# Nanobody mutations against a VRR-NUC domain-containing protein

The target was a VRR-NUC domain-containing protein from a Deltaproteobacteria bacterium.

Target sequence: MRCSASRKRQDKVLAHQKAQQQIGEILEYLRLRGIFAWRQNAGLVVIQSEDRRRVMRVGMKGISDILGIIPPHGRFLAIEVKKPGRKPTAHQRAFLAEVKRMGGIALVAHSLEDVARVLDGLLGSPRTMRVQEQADAG

Starting nanobody, numbered sequentially along the chain: QVQLQESGGGLVQAGGSLRLSCAGSGRDVGIYIMAWFRQAPGKEREFVSSIRLKKGKKVYRDSVKGRFTIARDNAANAVYLQMNSLKPEDTAVYYCAANVRGRYPPYWGQGTQVTVSS

This is the structural model for those sequences.
Amino acid sequence: MRCSASRKRQDKVLAHQKAQQQIGEILEYLRLRGIFAWRQNAGLVVIQSEDRRRVMRVGMKGISDILGIIPPHGRFLAIEVKKPGRKPTAHQRAFLAEVKRMGGIALVAHSLEDVARVLDGLLGSPRTMRVQEQADAG
Amino acid sequence: QVQLQESGGGLVQAGGSLRLSCAGSGRDVGIYIMAWFRQAPGKEREFVSSIRLKKGKKVYRDSVKGRFTIARDNAANAVYLQMNSLKPEDTAVYYCAANVRGRYPPYWGQGTQVTVSS
């Protein structure tokens, strides 16, 4: 019988692996749809310099996990990835709100299905095709 | 340059099965993920399933989970889509897509028609 401490450590490892897997799945879907997308690193990192260790913040506080550029007009995409039942922090909500205010697409996703539901509707629609044809002519 | 060729489409009765194939070719090909999309008449092209060729990680849209199975043949740079328990709503042109490491945008095949009759 596993002790309580061992089960908690095993649960944390499995949760981390699942979270990494989810971001990866979403990112691959975005790239398959032709979206120029990447995982945005953020948080505290340890930097080794002249035998000293320093801690620095990388990225804007609240920046989304996945960012991208949607063809054909370069519309900005921001996706905050959360486990089911978890909500974005105030800083994460502020970042998403600013992306939306600027005309980008911003969403909180708990799964690939959440992302696909939004983006399948946006790509390949008659309106999207007309805009693409206009841009090619311009 | 990558070329993708789909095959295996056809007419099948509801509840039936079909197996689609997609083979990628090209000199010094670096395909790392292959996927299936489909487009029904009057609808937008939608993602169906994907597989990473190196590690075999599979992804499915919820609408096909448990009915469709994607599989790979890394030696041939090919993927297969086994479609079971087919429904009329699965009627579409099925497209193969592939991403090549370091290249944009993805490559697409010409499509294969799948028609599921009532």
């Amino acid at each position: 019988m596993r002790c309580s401490a061992s089960r908690k450590r095993q649960d944390k490892v499995l949760a981390h692996q699942k979270a990494q897997q989810q971001i990866g799945e979403i990112l691959e879907y975005l790239r398959l749809r032709g979206i120029f997308a990447w995982r945005q690193n953020a948080g505290l990192v340890v930097i080794q310099s002249e035998d000293r260790r320093r801690v620095m913040r990388v990225g804007m506080k609240g920046i989304s996990d996945i960012l991208g550029i949607i063809p054909p007009h370069g519309r900005f995409l921001a996706i905050e990835v959360k486990k089911p039942g978890r909500k974005p922090t105030a800083h994460q909500r502020a970042f998403l709100a600013e992306v939306k205010r600027m005309g980008g697409i911003a969403l909180v996703a708990h799964s690939l299905e959440d992302v696909a539901r939004v983006l399948d509707g946006l790509l390949g629609s008659p309106r999207t095709m007309r805009v693409q044809e206009q841009a090619d002519a311009g | 340059q990558v070329q993708l060729q789909e095959s295996g489409g056809g007419l099948v009765q509801a509840g039936g099965s079909l197996r689609l194939s997609c083979a990628g070719s090209g000199r010094d090909v670096g395909i790392y993920i292959m996927a299936w999309f489909r487009q029904a008449p009057g609808k937008e092209r939608e993602f169906v399933s994907s597989i990473r060729l190196k590690k075999g990680k599979k992804v499915y849209r919820d609408s096909v989970k448990g009915r469709f199975t994607i599989a790979r043949d890394n030696a041939a740079n090919a993927v297969y889509l086994q479609m079971n328990s087919l429904k009329p709503e699965d009627t579409a042109v099925y497209y193969c897509a592939a991403n090549v490491r370091g290249r944009y945008p993805p490559y697409w095949g010409q499509g294969t028609q799948v028609t599921v009759s009532s």

All structures and effects on binding described here were computed, not measured.

## CDR1 and CDR2

Round 1 mutated binder tyrosine 32 to isoleucine. The tyrosine, in CDR1, only grazed target Glu28 and Arg31. Predicted binding was about the same, and the starting design was kept. Ile32 made no lasting contact, suggesting that the ring had contributed little.

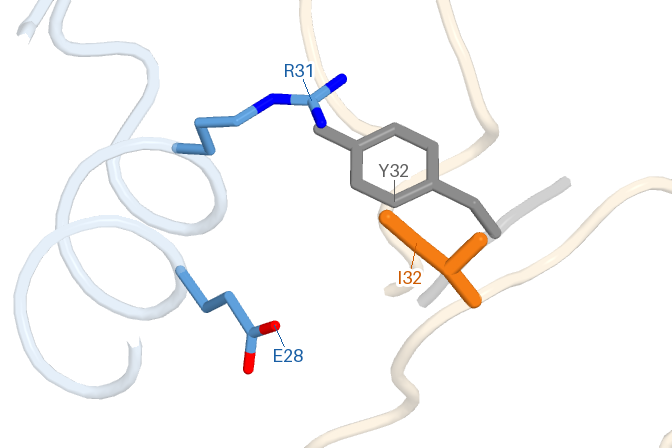
Tyrosine 32 (gray) to isoleucine (orange), with target Glu28 and Arg31 (blue). These views use one predicted model apiece and draw its polar contacts as dashes; the text counts only contacts that most of the models share.

Round 2 changed the same peripheral tyrosine 32 to valine. The score hardly moved. Val32 had no stable partner either, and a new contact between binder Asn99 and target Arg31 brought no evident benefit.

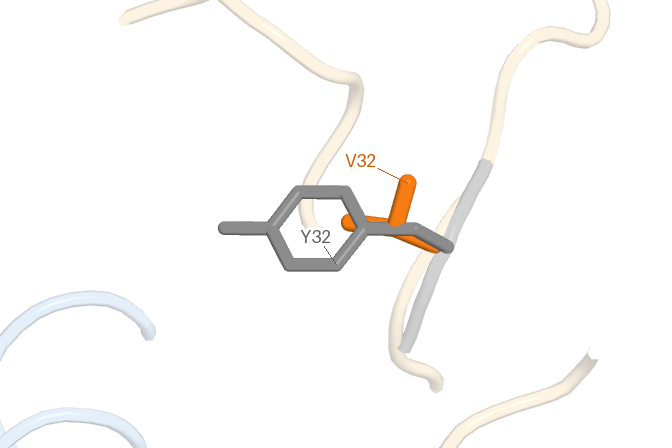
Tyrosine 32 to valine, with the old binder laid onto the new pose.

Round 3 combined serine 50 to threonine in CDR2 with tyrosine 104 to histidine in CDR3. The serine brushed target Leu32, and the tyrosine rested on target Phe36. The pair was predicted to impair binding. Thr50 remained marginal, while His104 left Phe36. Binder Phe37 and Asn99 gained contacts, but binder Arg45 lost its backbone hydrogen bond to target Arg33, and binder Arg61 left target Ala116. The losses may have outweighed the gains.

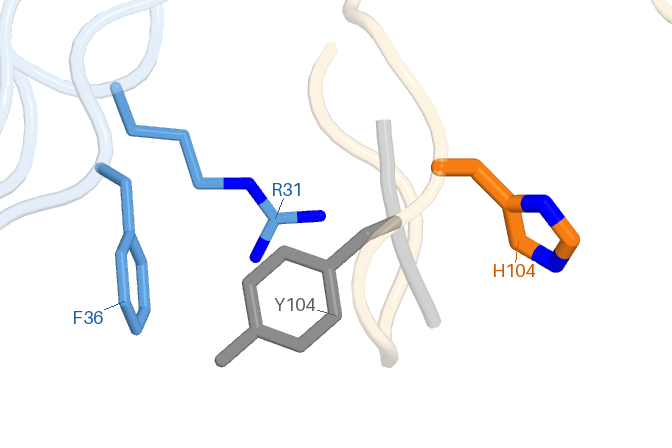
Tyrosine 104 to histidine, with target Arg31 and Phe36.

Round 4 changed lysine 57 to glutamine and valine 59 to arginine, both in CDR2. The lysine skimmed target Gln21 and Glu25, and the valine sat against target Glu25 and Leu112. This design was far inferior by the score. It could not be placed reliably on the target, so a poor fit of the long, charged arginine beside Leu112 is only a guess.

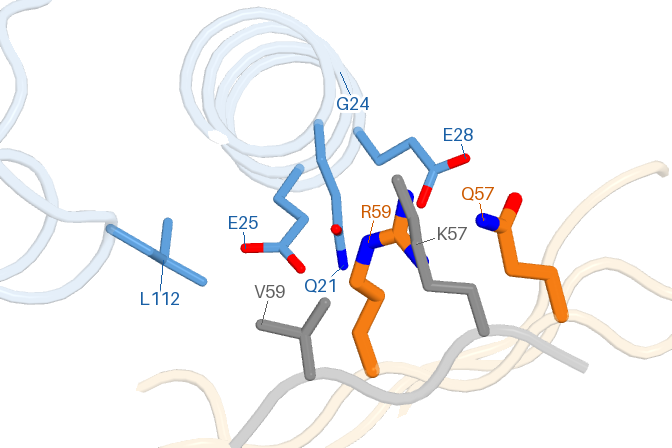
Lysine 57 to glutamine and valine 59 to arginine, with target Gln21, Glu25 and Leu112.

Round 5 mutated binder valine 59 to leucine, at the same contact with target Glu25 and Leu112. Predicted binding held steady. Leu59 kept both partners and binder Tyr104 reached target Gly34, so the site apparently accepted a larger aliphatic group without rewarding it.

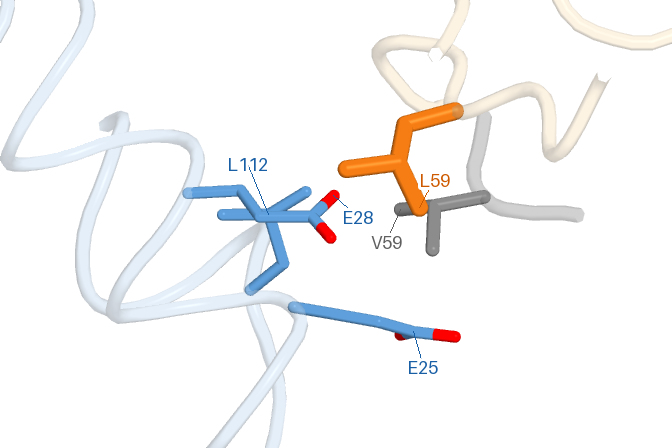
Valine 59 to leucine, with target Glu25, Glu28 and Leu112.

## Around target Leu32 and Phe36

Round 6 changed asparagine 99 to glutamate and proline 106 to methionine in CDR3, where they lay against target Leu32 and Gly34, respectively. Together they were expected to hurt greatly. Met106 met Leu32, but Glu99 only grazed the target, and the binder lost both the Arg45 hydrogen bond and Tyr104's contact with target Phe36. Adding a charge near Leu32 or removing the rigid proline may have unsettled the loop.

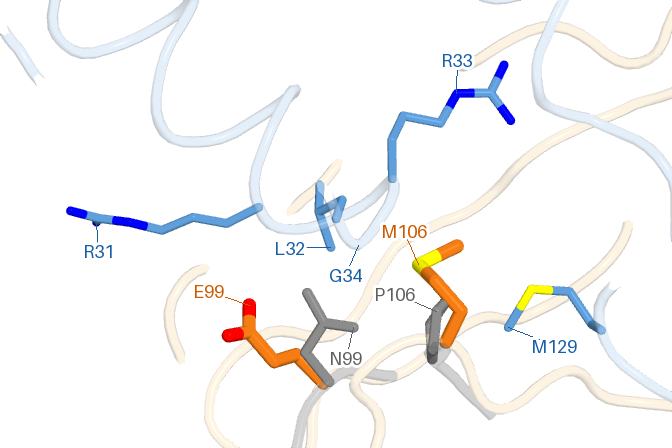
Asparagine 99 to glutamate and proline 106 to methionine, with target Arg31, Leu32 and Gly34 and the old binder laid onto the new pose.

Round 7 mutated binder tyrosine 104 to tryptophan, enlarging the ring on target Phe36. The score was essentially unchanged. Trp104 spread over target Arg31, Gly34, Ile35 and Phe36, so wider coverage alone did not appear to help.

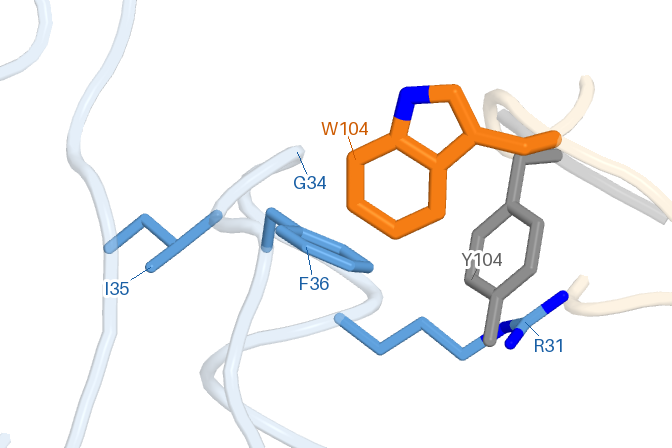
Tyrosine 104 to tryptophan, with target Arg31, Gly34, Ile35 and Phe36.

Round 8 changed valine 100 to leucine, at a CDR3 position without a stable target partner. No real change in binding was predicted. The leucine found no partner either, which probably explains the indifference.

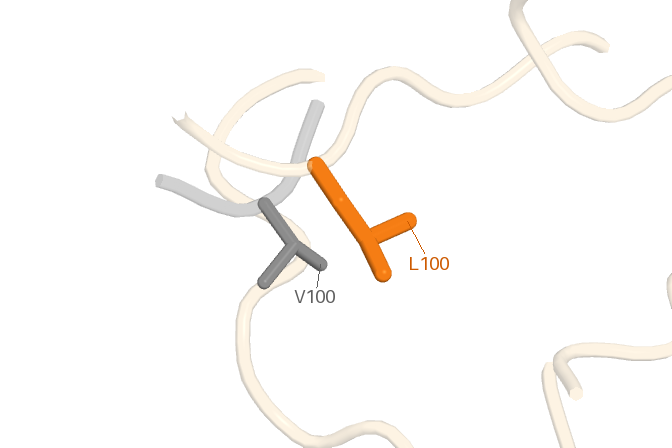
Valine 100 to leucine, with no target residue near enough to draw.

Round 9 paired tyrosine 32 to phenylalanine with alanine 35 to proline in CDR1. The tyrosine brushed target Glu28 and Arg31, and the alanine pressed on target Leu32. Binding was predicted to be severely impaired. Pro35 still met Leu32 and Phe32 had no steady partner, but the binder shifted. Despite new contacts through its Phe47 and Tyr104, it lost backbone hydrogen bonds to target Arg33 and Glu113, and its Ile33 left target Glu28. Proline, which lacks a backbone NH, may have distorted the strand, though it was not tested alone.

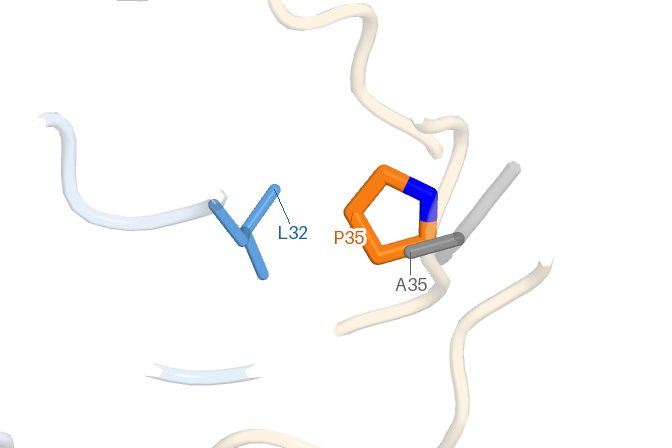
Alanine 35 to proline, with target Leu32.

Round 10 changed binder tyrosine 104 to leucine and proline 106 to aspartate, replacing the partners of target Phe36 and Gly34. The result was inferior by the score. Leu104 held Phe36, but Asp106 only skimmed target Leu32, the pose moved and binder Arg45 lost its hydrogen bond. A carboxylate may suit this nonpolar spot poorly.

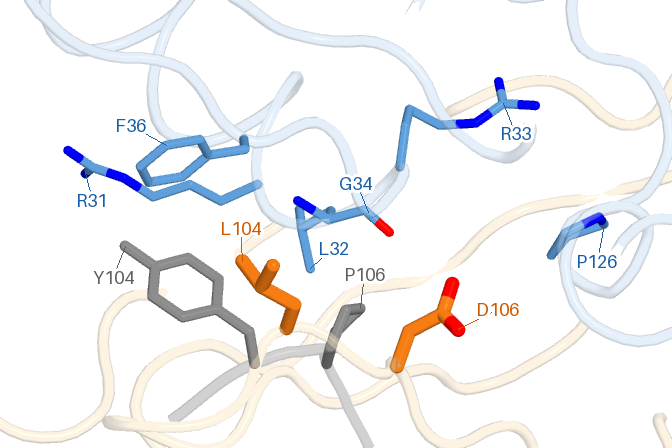
Tyrosine 104 to leucine and proline 106 to aspartate, with target Leu32, Gly34 and Phe36.

Round 11 combined binder isoleucine 33 to tryptophan with valine 59 to leucine. The isoleucine lay on target Glu28 and Leu32, and the valine on target Glu25 and Leu112. The design scored about level with the best design so far, still the starting one. In a shifted pose, Trp33 kept its partners and Leu59 met target Glu25, Glu28 and Tyr29. Other contacts were exchanged and binder Arg45 again lost its hydrogen bond, so that loss alone did not seem decisive.

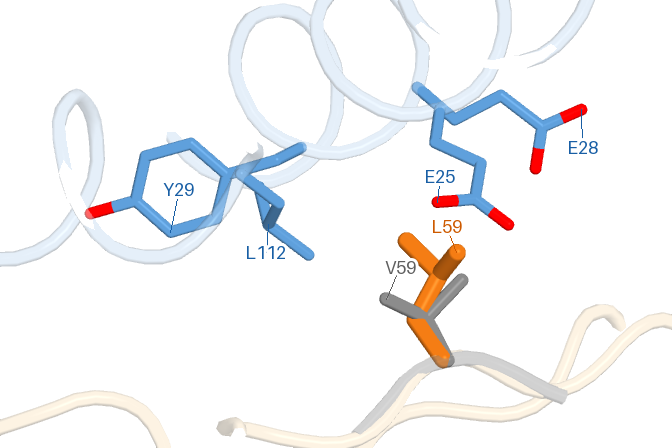
Valine 59 to leucine, with target Glu25, Glu28, Tyr29 and Leu112 and the old binder laid onto the new pose.

## CDR3 and the CDR2 flank

Round 12 mutated proline 105 to arginine in CDR3, where the proline had no lasting target contact. This was predicted to improve binding and was carried forward. Arg105 showed no steady contact in this comparison either, so the contacts did not explain the gain.

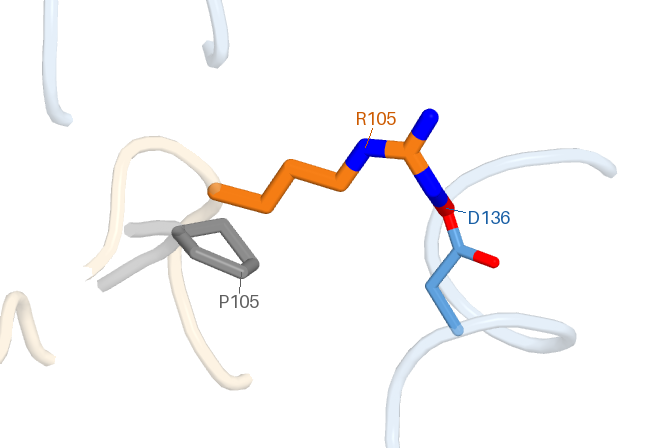
Proline 105 to arginine, with target Asp136.

Round 13 changed binder asparagine 99 to tryptophan and proline 106 to threonine. The asparagine now just brushed target Arg31 and Leu32, while the proline rested on target Leu32 and Gly34. The pair was expected to hurt badly. No dependable pose emerged, leaving both the bulky indole and the missing proline as possible causes.

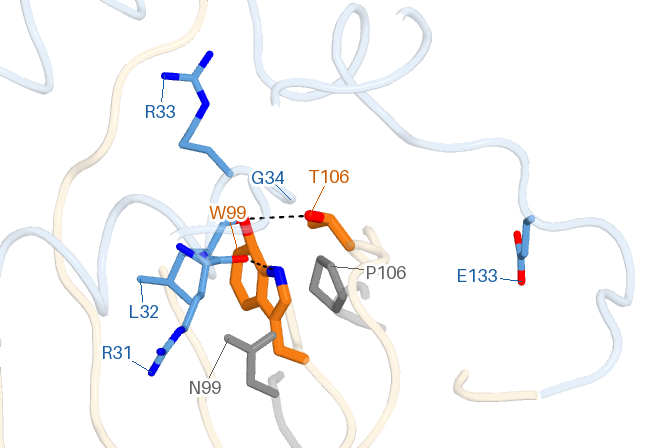
Asparagine 99 to tryptophan and proline 106 to threonine, with target Arg31, Leu32 and Gly34.

Round 14 mutated glycine 102 to asparagine, at a CDR3 position with no regular target contact. The mutation was neutral by the score and was not kept. Asn102 also lacked a partner, which may be why it mattered little.

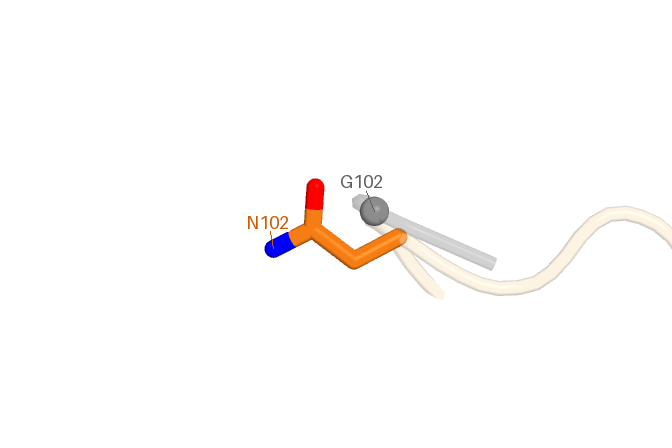
Glycine 102 to asparagine, with no target residue near enough to draw.

Round 15 changed binder valine 59 to histidine, where the valine touched target Glu25 and Leu112. A large impairment of binding was predicted. His59 kept both neighbours, but the pose shifted. Although binder Glu44 reached target Gly121, binder Lys57 left target Glu25, and binder Arg61 no longer lay against target Glu113 and Ala116. Since leucine had been tolerated, the polar, flat ring probably fitted less well than an aliphatic chain.

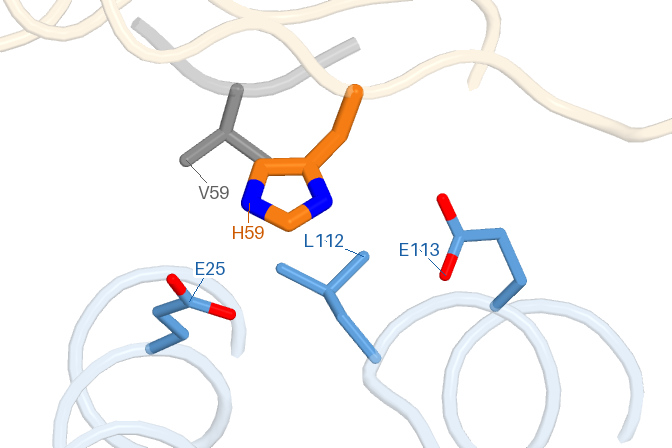
Valine 59 to histidine, with target Glu25, Leu112 and Glu113.

Round 16 mutated binder tyrosine 104 to arginine, removing the ring from target Phe36. Predicted binding stayed much as it was. Arg104 only grazed Phe36, and binder Lys57 slipped off target Glu25, suggesting that neither contact was essential.

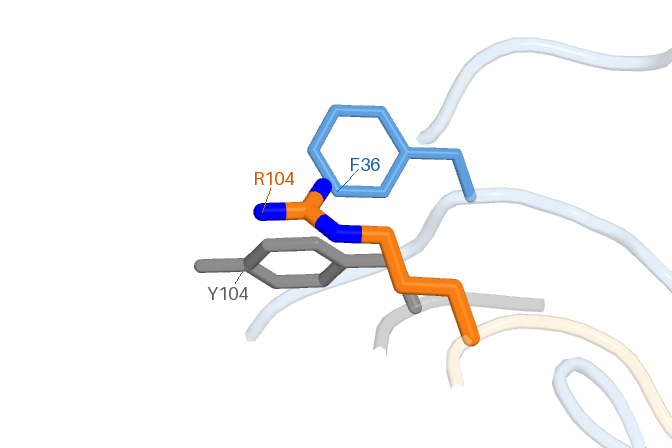
Tyrosine 104 to arginine, with target Phe36.

Round 17 combined binder asparagine 99 to threonine with glycine 102 to asparagine. Asn99 lightly touched target Arg31 and Leu32, and Gly102 had no stable partner. The pair was superior by the score and became part of the best design so far. Thr99 settled against both target residues and Asn102 brushed Arg31. Binder Arg103 gained a backbone hydrogen bond to Arg31, and binder Glu44 met target Gly121. Because Asn102 alone had been neutral, the compact, branched threonine probably seated the loop more closely, perhaps with the asparagine's help.

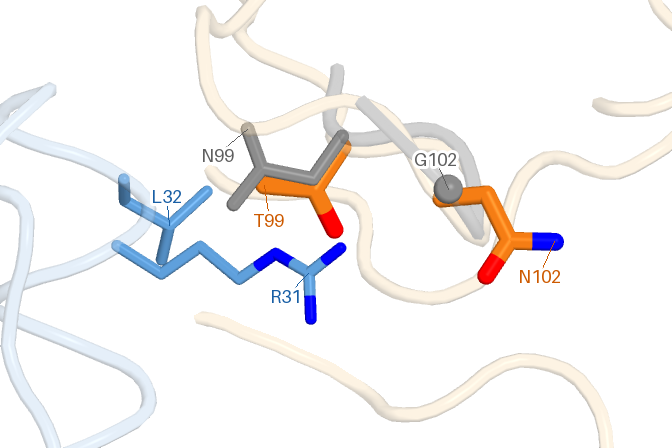
Asparagine 99 to threonine and glycine 102 to asparagine, with target Arg31 and Leu32.

Round 18 changed binder threonine 99 to valine and proline 106 to alanine. The threonine lay on target Arg31 and Leu32, and the proline on target Leu32 and Gly34. The design was far inferior by the score and was dropped. Val99 kept its contacts, whereas Ala106 left Gly34 and scarcely reached Leu32. Losing the proline ring was a plausible cause, but threonine's hydroxyl may also have mattered.

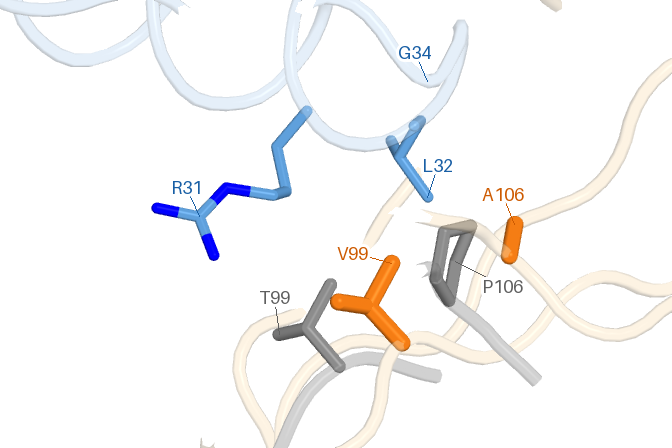
Threonine 99 to valine and proline 106 to alanine, with target Arg31, Leu32 and Gly34.

## The whole interface

The best design overall came from round 17 and carried asparagine 99 to threonine, glycine 102 to asparagine and proline 105 to arginine. It was predicted to bind better than the start, with moderate confidence in the modelled interface.

Final nanobody: QVQLQESGGGLVQAGGSLRLSCAGSGRDVGIYIMAWFRQAPGKEREFVSSIRLKKGKKVYRDSVKGRFTIARDNAANAVYLQMNSLKPEDTAVYYCAATVRNRYRPYWGQGTQVTVSS

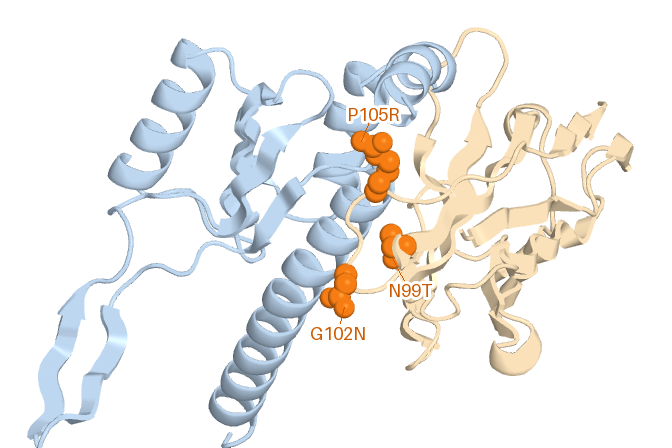
The final complex, with the target pale blue, the binder pale orange and the mutated side chains as orange spheres.

The predictions favored covering target Leu32 with binder Ile33, Ala35, Phe37, Thr99 and Pro106, a largely nonpolar set, while binder Phe47 lay on target Tyr29 and Leu112. Backbone hydrogen bonds tied binder Val100 and Arg103 to target Arg31, and binder Arg45 to target Arg33. Around this centre, basic binder residues formed salt bridges with target acids: Arg52 with Glu28, Lys57 with Glu25, and Arg61 with Glu113 and Asp120. The final model also paired binder Arg105 with target Asp136, a possible reason for its benefit.

On the binder, the predictions thus favored threonine at 99 alongside Asn102, arginine at 105, and valine or leucine rather than histidine at 59. Positions 32, 100 and 104 tolerated every single mutation tried. Pro106 looked worth keeping, since every design lacking it scored worse, although each also carried another mutation. With the same caveat, the predictions argued against proline at 35, arginine at 59, and glutamate or tryptophan at 99.